Student: The target is phenol hydroxylase from Gammaproteobacteria, possibly just one domain of it: MMVNSNVESDEPIKQAHFVHVTGILKNKFVEFDYSIGTPTLYVELVLPFKQFRQFCIKHDVEELTTEQQHEVELDKLKWRHGQLD

The starting binder is a nanobody, numbered sequentially along its chain: QVQLVESGGGLVQAGGSLRLSCAASGSISRLDVMGWYRQAPGKQRELVATIFLDSLTDYADSVKGRFTISRDNAKNTVYLQMNSLKPEDTAVYYCRHEPLGRRRGGVYWGQGTQVTVSS

Tutor: All structures and binding changes here are computed rather than measured, with each outcome reflecting how a prediction rates that variant's interface.

Student: Is Arg103Gly, in the binder's CDR3 loop, affinity-enhancing, affinity-reducing or affinity-neutral?

Tutor: Affinity-neutral, as predicted. Arg103 only grazes target Asp60, and glycine makes no lasting contact, so there seems little to lose in this pose. We keep the starting design.

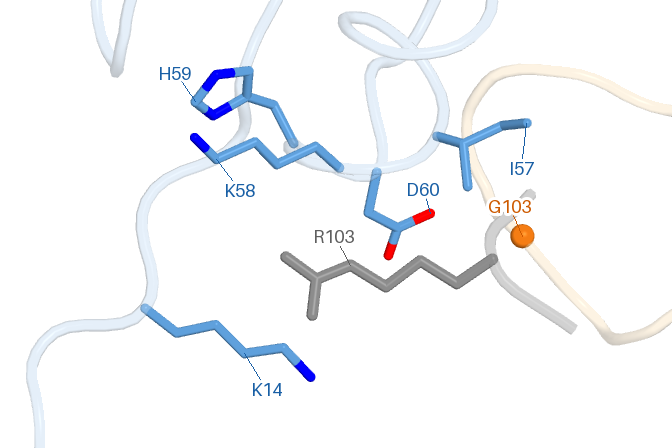
Arg103Gly near target Ile57, Lys58, His59 and Asp60, with the old side chain gray, the new residue orange and target residues blue. Throughout, dashed lines are the polar contacts of just the one model drawn; the text counts only contacts that most of the models share.

Student: True or false: Phe52Leu with Ser55Asn, both in CDR2, would boost affinity.

Tutor: False; predicted affinity goes down, and we drop both. Binder Phe52 rests against target Phe49 and Phe52, while Ser55 just brushes target Asn27. The variant has no reliable pose. Losing an aromatic ring among aromatic partners is a plausible cause, but the swaps are not separated.

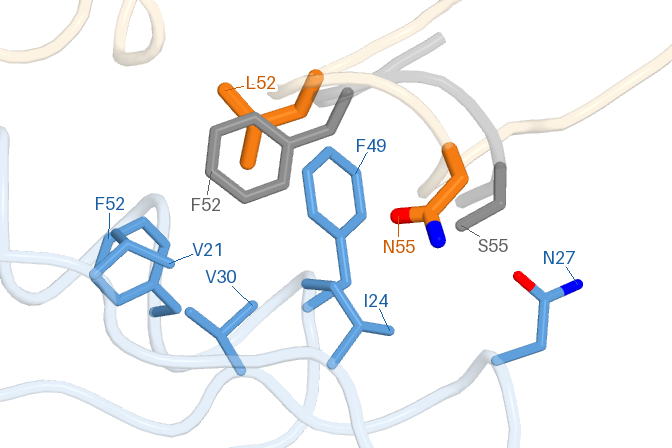
Phe52Leu and Ser55Asn with target Val21, Ile24, Asn27, Val30, Phe49 and Phe52.

Student: Is Leu56Tyr, in CDR2, a gain-of-affinity swap?

Tutor: No, predicted affinity is about unchanged. Leucine lies against target Ile24, Asn27 and Phe49. Tyrosine keeps Phe49 and trades the others for Lys50, while binder Leu53 picks up target Phe49 and Phe52. The exchange appears even, and the starting design stays.

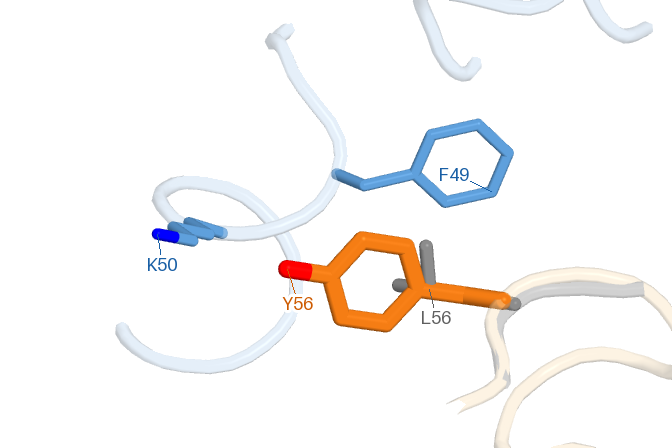
Leu56Tyr beside target Phe49 and Lys50, with the old binder laid onto the new pose.

Student: How would you categorise Glu98Asp, in CDR3?

Tutor: Affinity-enhancing in the prediction. Both acids form a salt bridge with Arg53, on a target helix. With the shorter aspartate, the backbones of binder Pro99 and Leu100 also hydrogen-bond to Arg53. It probably draws the loop closer, outweighing the new proximity of binder Arg102 to that like charge. This becomes the best design so far.

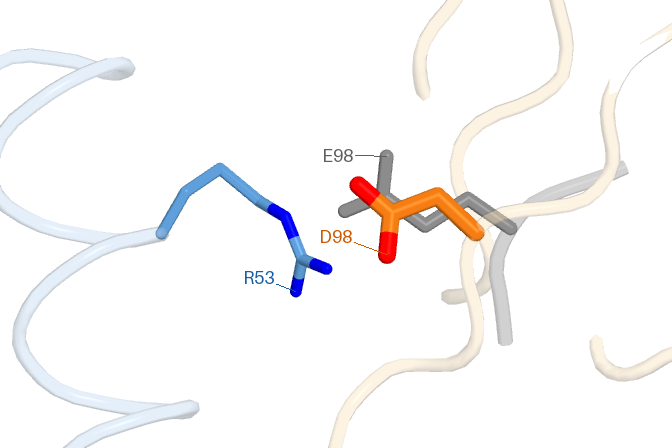
Glu98Asp beside target Arg53.

Student: True or false: on that design, Arg103Ala would raise affinity.

Tutor: False; modelled affinity falls. With Asp98 present, Arg103 lies along target Asp60 and Glu62, forming a backbone hydrogen bond to the former and a salt bridge to the latter. Alanine holds none of these, and binder Leu100 loses its hydrogen bond to target Arg53. Unlike in the starting design, this side chain now seems to anchor the loop, so it stays.

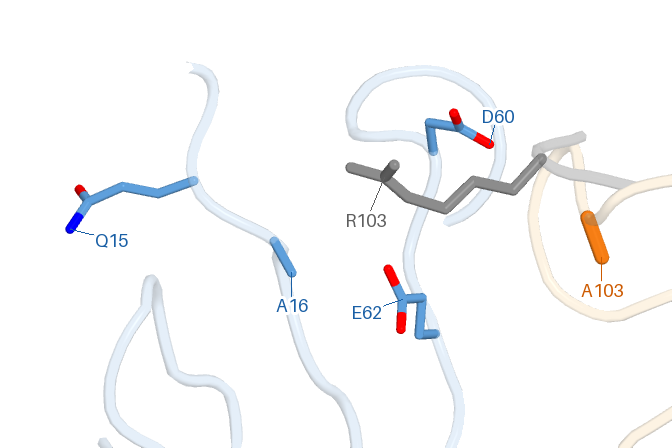
Arg103Ala with target Gln15, Ala16, Asp60 and Glu62.

Student: Does Leu100Pro, also in CDR3, gain affinity?

Tutor: No, it reduces predicted affinity. Leucine nestles among target Phe52, Cys56, Val61 and Glu63, and its backbone hydrogen-bonds to Arg53. Proline keeps only Cys56, and binder contacts in CDR1 and CDR2 rearrange. Its compact ring probably cannot fill the same space. We retain leucine.

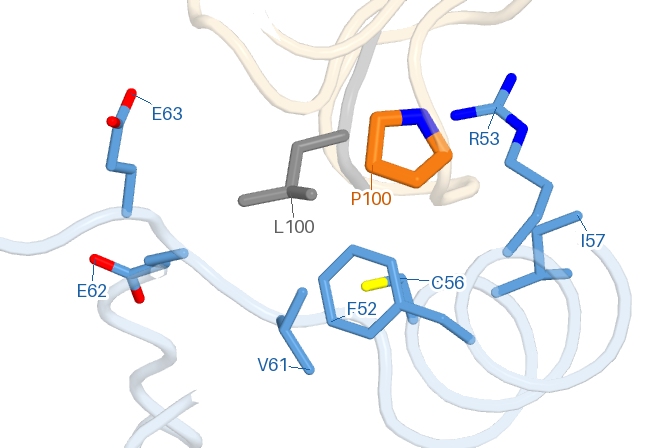
Leu100Pro among target Phe52, Arg53, Cys56, Val61 and Glu63.

Student: Which category fits Arg30Ser, in CDR1, together with Leu100Val?

Tutor: Affinity-reducing, by prediction, so neither is kept. The pose shifts. Arg30 hydrogen-bonds to the backbone of target Val21, whereas serine bonds to Glu63. Valine touches target Arg53, Cys56 and Ile57, giving up leucine's hold on Phe52, Val61 and Glu63. As with proline, shorter reach may matter, though either swap could be responsible.

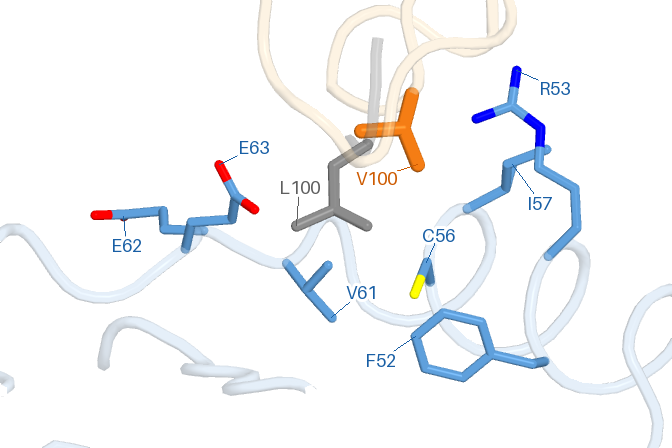
Leu100Val among target Phe52, Arg53, Cys56, Ile57, Val61 and Glu63.

Student: True or false: Leu53Met, in CDR2, plus Arg103Lys would strengthen binding.

Tutor: True, predicted affinity goes up. Leu53 touches target Ile24, and the longer, flexible methionine reaches Val21 as well. Lysine preserves arginine's contacts with target Asp60 and Glu62, including the salt bridge, while binder Leu56 loses target Asn27. Wider hydrophobic coverage may explain the gain, but neither swap is tested alone. Both enter the best design so far.

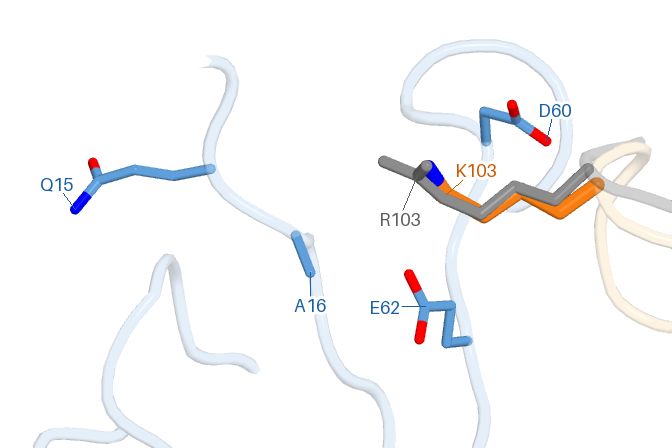
Arg103Lys with target Gln15, Ala16, Asp60 and Glu62.

Student: Is Leu31Lys, in CDR1, a gain-of-affinity swap?

Tutor: No, it sharply reduces predicted affinity. Leucine sits against target Val21 and Glu63, and with lysine no dependable pose emerges. A nearby glutamate might seem to invite a positive charge, but burying that charge beside valine is probably costly. Leucine stays.

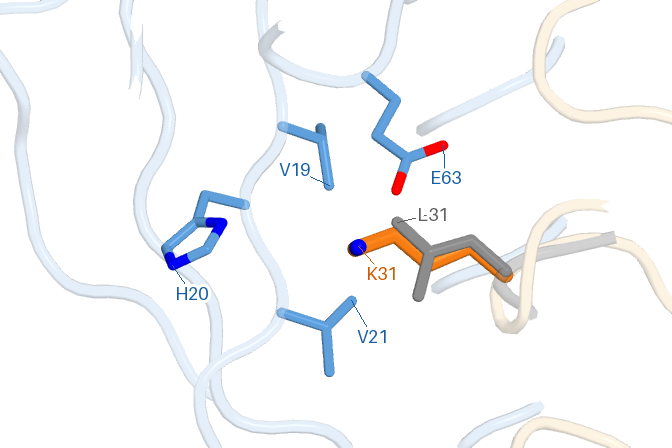
Leu31Lys near target Val19, His20, Val21 and Glu63, with the variant laid onto the earlier design's pose.

Student: How would you classify Arg30Asn?

Tutor: Affinity-enhancing, according to the prediction. By now Arg30 only skims target Val21. Asparagine has no persistent contact, though binder Leu56 regains target Asn27. The contacts explain little; perhaps shedding a long, underused side chain helps the binder settle. Asn30 joins the best design so far.

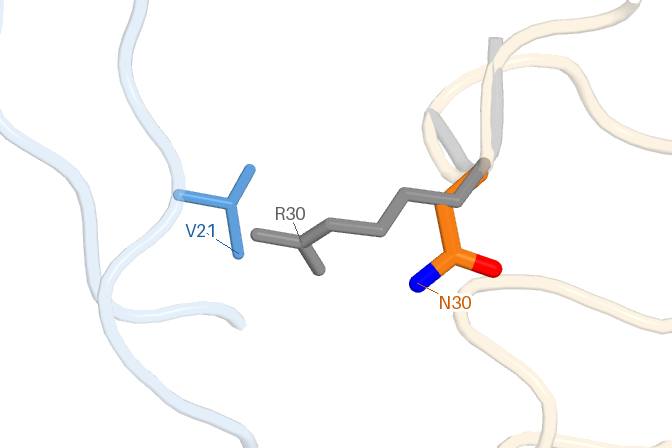
Arg30Asn near target Val21.

Student: True or false: Asp54Glu, in CDR2, with Gly101Ala, in CDR3, would boost affinity.

Tutor: False; predicted affinity drops steeply, and both are discarded. Neither acid at 54 holds the target. Gly101 lightly touches target Cys56, Asp60 and Val61, which alanine does not sustain. Despite some new contacts, binder Leu31 loses target Val21, Pro99 its hydrogen bond to target Arg53, and Leu100 its contact with target Phe52. The loop may need glycine's flexibility, but this pair cannot establish that.

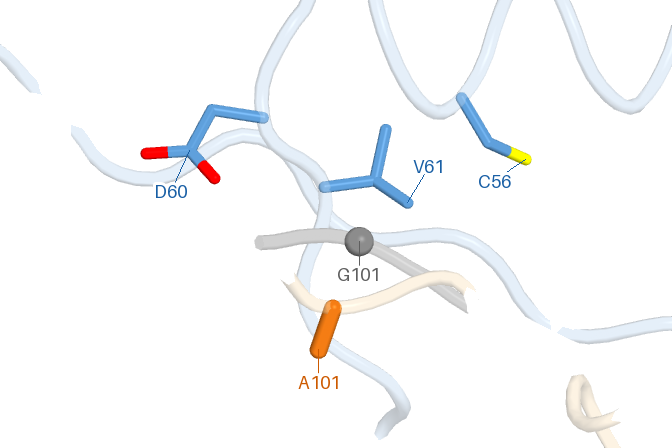
Gly101Ala near target Cys56, Asp60 and Val61.

Student: Does Gly101Arg on its own gain affinity?

Tutor: No, computed affinity is far lower. Arginine adds a salt bridge to target Asp60 and a hydrogen bond to the backbone of Val61. However, binder Leu100 loses target Phe52 and Val61, along with its hydrogen bond to Arg53. A side chain here seems to unseat the neighbouring leucine, which also fits the alanine design. We keep glycine.

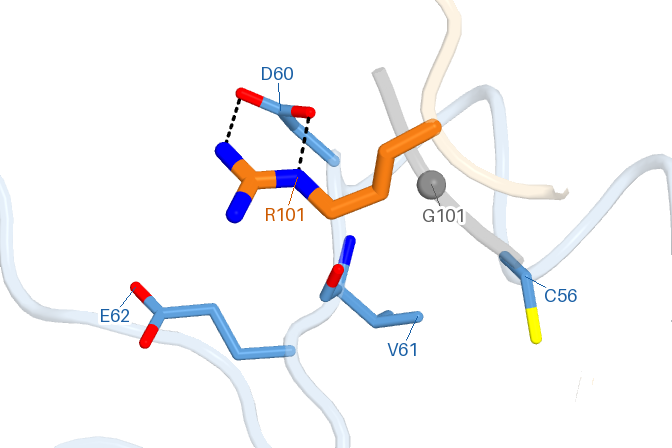
Gly101Arg with target Cys56, Asp60, Val61 and Glu62.

Student: Is Asp58Asn, in CDR2, enhancing, reducing or neutral?

Tutor: Strongly affinity-reducing in the prediction, so Asp58 stays. Neither residue makes a stable target contact. Yet binder Val33 leaves target Arg53, and Pro99 and Leu100 lose their backbone hydrogen bonds to it. The effect appears indirect, and the contacts do not reveal why removing this charge matters.

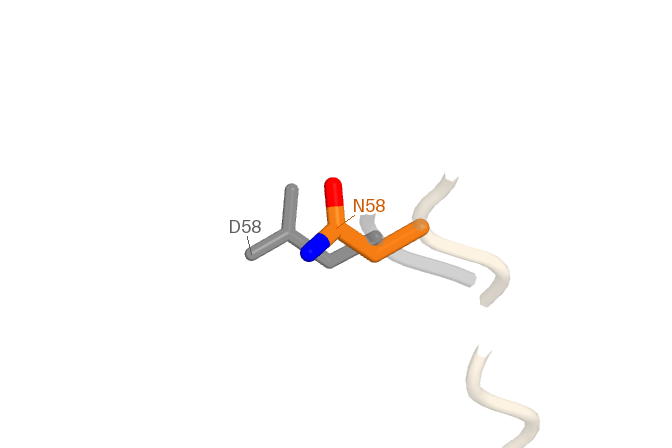
Asp58Asn, with no target residue close enough to be drawn.

Student: True or false: the reversal Asp98Glu would now raise affinity.

Tutor: False; expected affinity goes down. The salt bridge to target Arg53 survives, but binder Pro99 loses its hydrogen bond to that arginine and Val33 no longer rests on it. Binder Leu31 also moves from target Val21 to Phe52. This supports the idea that the acid's length sets the loop's position. Aspartate remains.

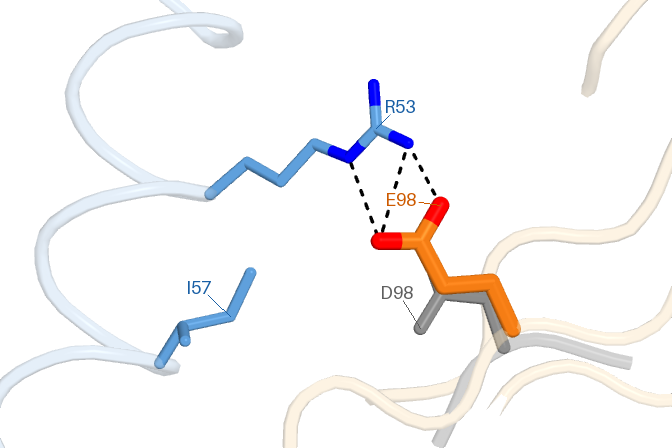
Asp98Glu with target Arg53 and Ile57.

Student: Do Met53Ala and Leu100Lys together gain affinity?

Tutor: No, they greatly reduce predicted affinity, and no trustworthy pose is found. Met53 covers target Val21 and Ile24, which alanine is probably too short to do. Lysine puts a charge where leucine meets target Phe52, Cys56 and Val61. Either change could be damaging, and neither is carried forward.

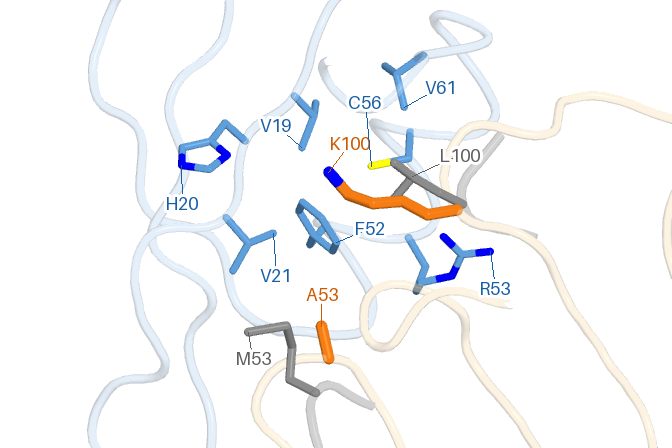
Leu100Lys and Met53Ala near target Val21, Phe52, Arg53, Cys56 and Val61, with the variant laid onto the earlier design's pose.

Student: How would you categorise Leu56Pro?

Tutor: Affinity-reducing, as modelled. Leucine leans on target Asn27 and Phe49, while proline keeps no regular contact. Binder Ser55 gains a hydrogen bond to Asn27 and Thr57 meets Phe49, apparently without making up the loss. Since tyrosine was tolerated earlier, this position probably needs enough bulk to reach Phe49. Leucine stays.

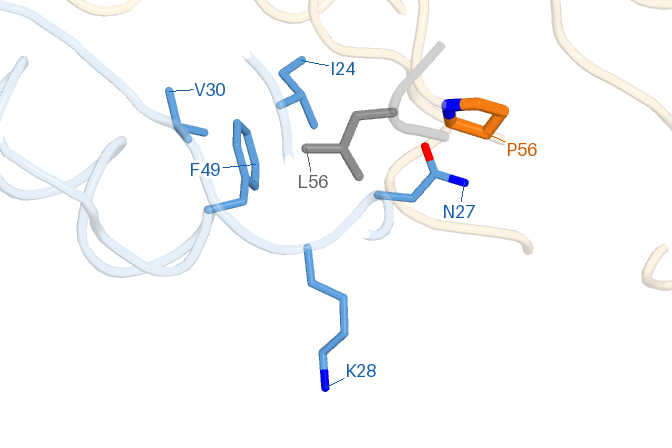
Leu56Pro with target Ile24, Asn27, Lys28, Val30 and Phe49.

Student: Which design comes out best overall?

Tutor: The one carrying Arg30Asn, Leu53Met, Glu98Asp and Arg103Lys. Its predicted binding is far better than the starting design's, although confidence in the interface is only moderate. Its sequence is: QVQLVESGGGLVQAGGSLRLSCAASGSISNLDVMGWYRQAPGKQRELVATIFMDSLTDYADSVKGRFTISRDNAKNTVYLQMNSLKPEDTAVYYCRHDPLGRKRGGVYWGQGTQVTVSS

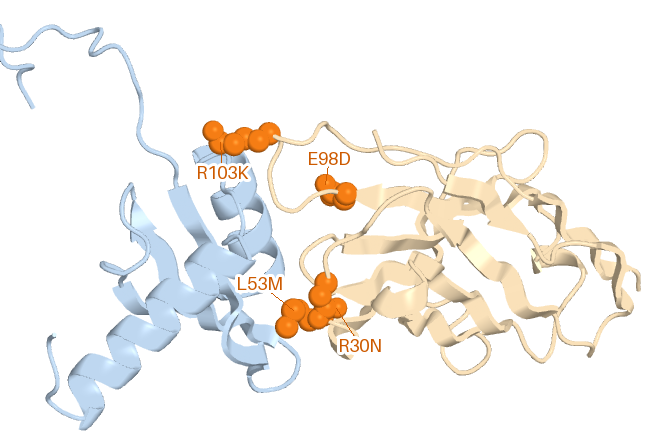
The whole final complex, with the target pale blue, the binder pale orange and side chains that differ from the start as orange spheres.

Student: What does this target want from a binder?

Tutor: The predictions favor hydrophobic side chains across the target's Val21, Ile24, Val30, Phe49 and Phe52. The binder supplies Leu31, Val33, an aromatic Phe52, a long Met53 and a bulky residue at 56, either leucine or, in the starting design, tyrosine.

In CDR3, they favor a short acid at 98 to pair with target Arg53 while letting the loop's backbone bond to it too. Leucine at 100 fits against target Phe52, Cys56 and Val61, with glycine beside it at 101. Once Asp98 is present, position 103 suits a long positive side chain facing target Asp60 and Glu62. At 30, asparagine is preferred to arginine.

They argue against lysine at 31, proline at 56 or 100, and neutralising Asp58, even though it lies off the interface. Above all, they disfavor gaining a salt bridge at the expense of Leu100's packing and the backbone hydrogen bonds to target Arg53.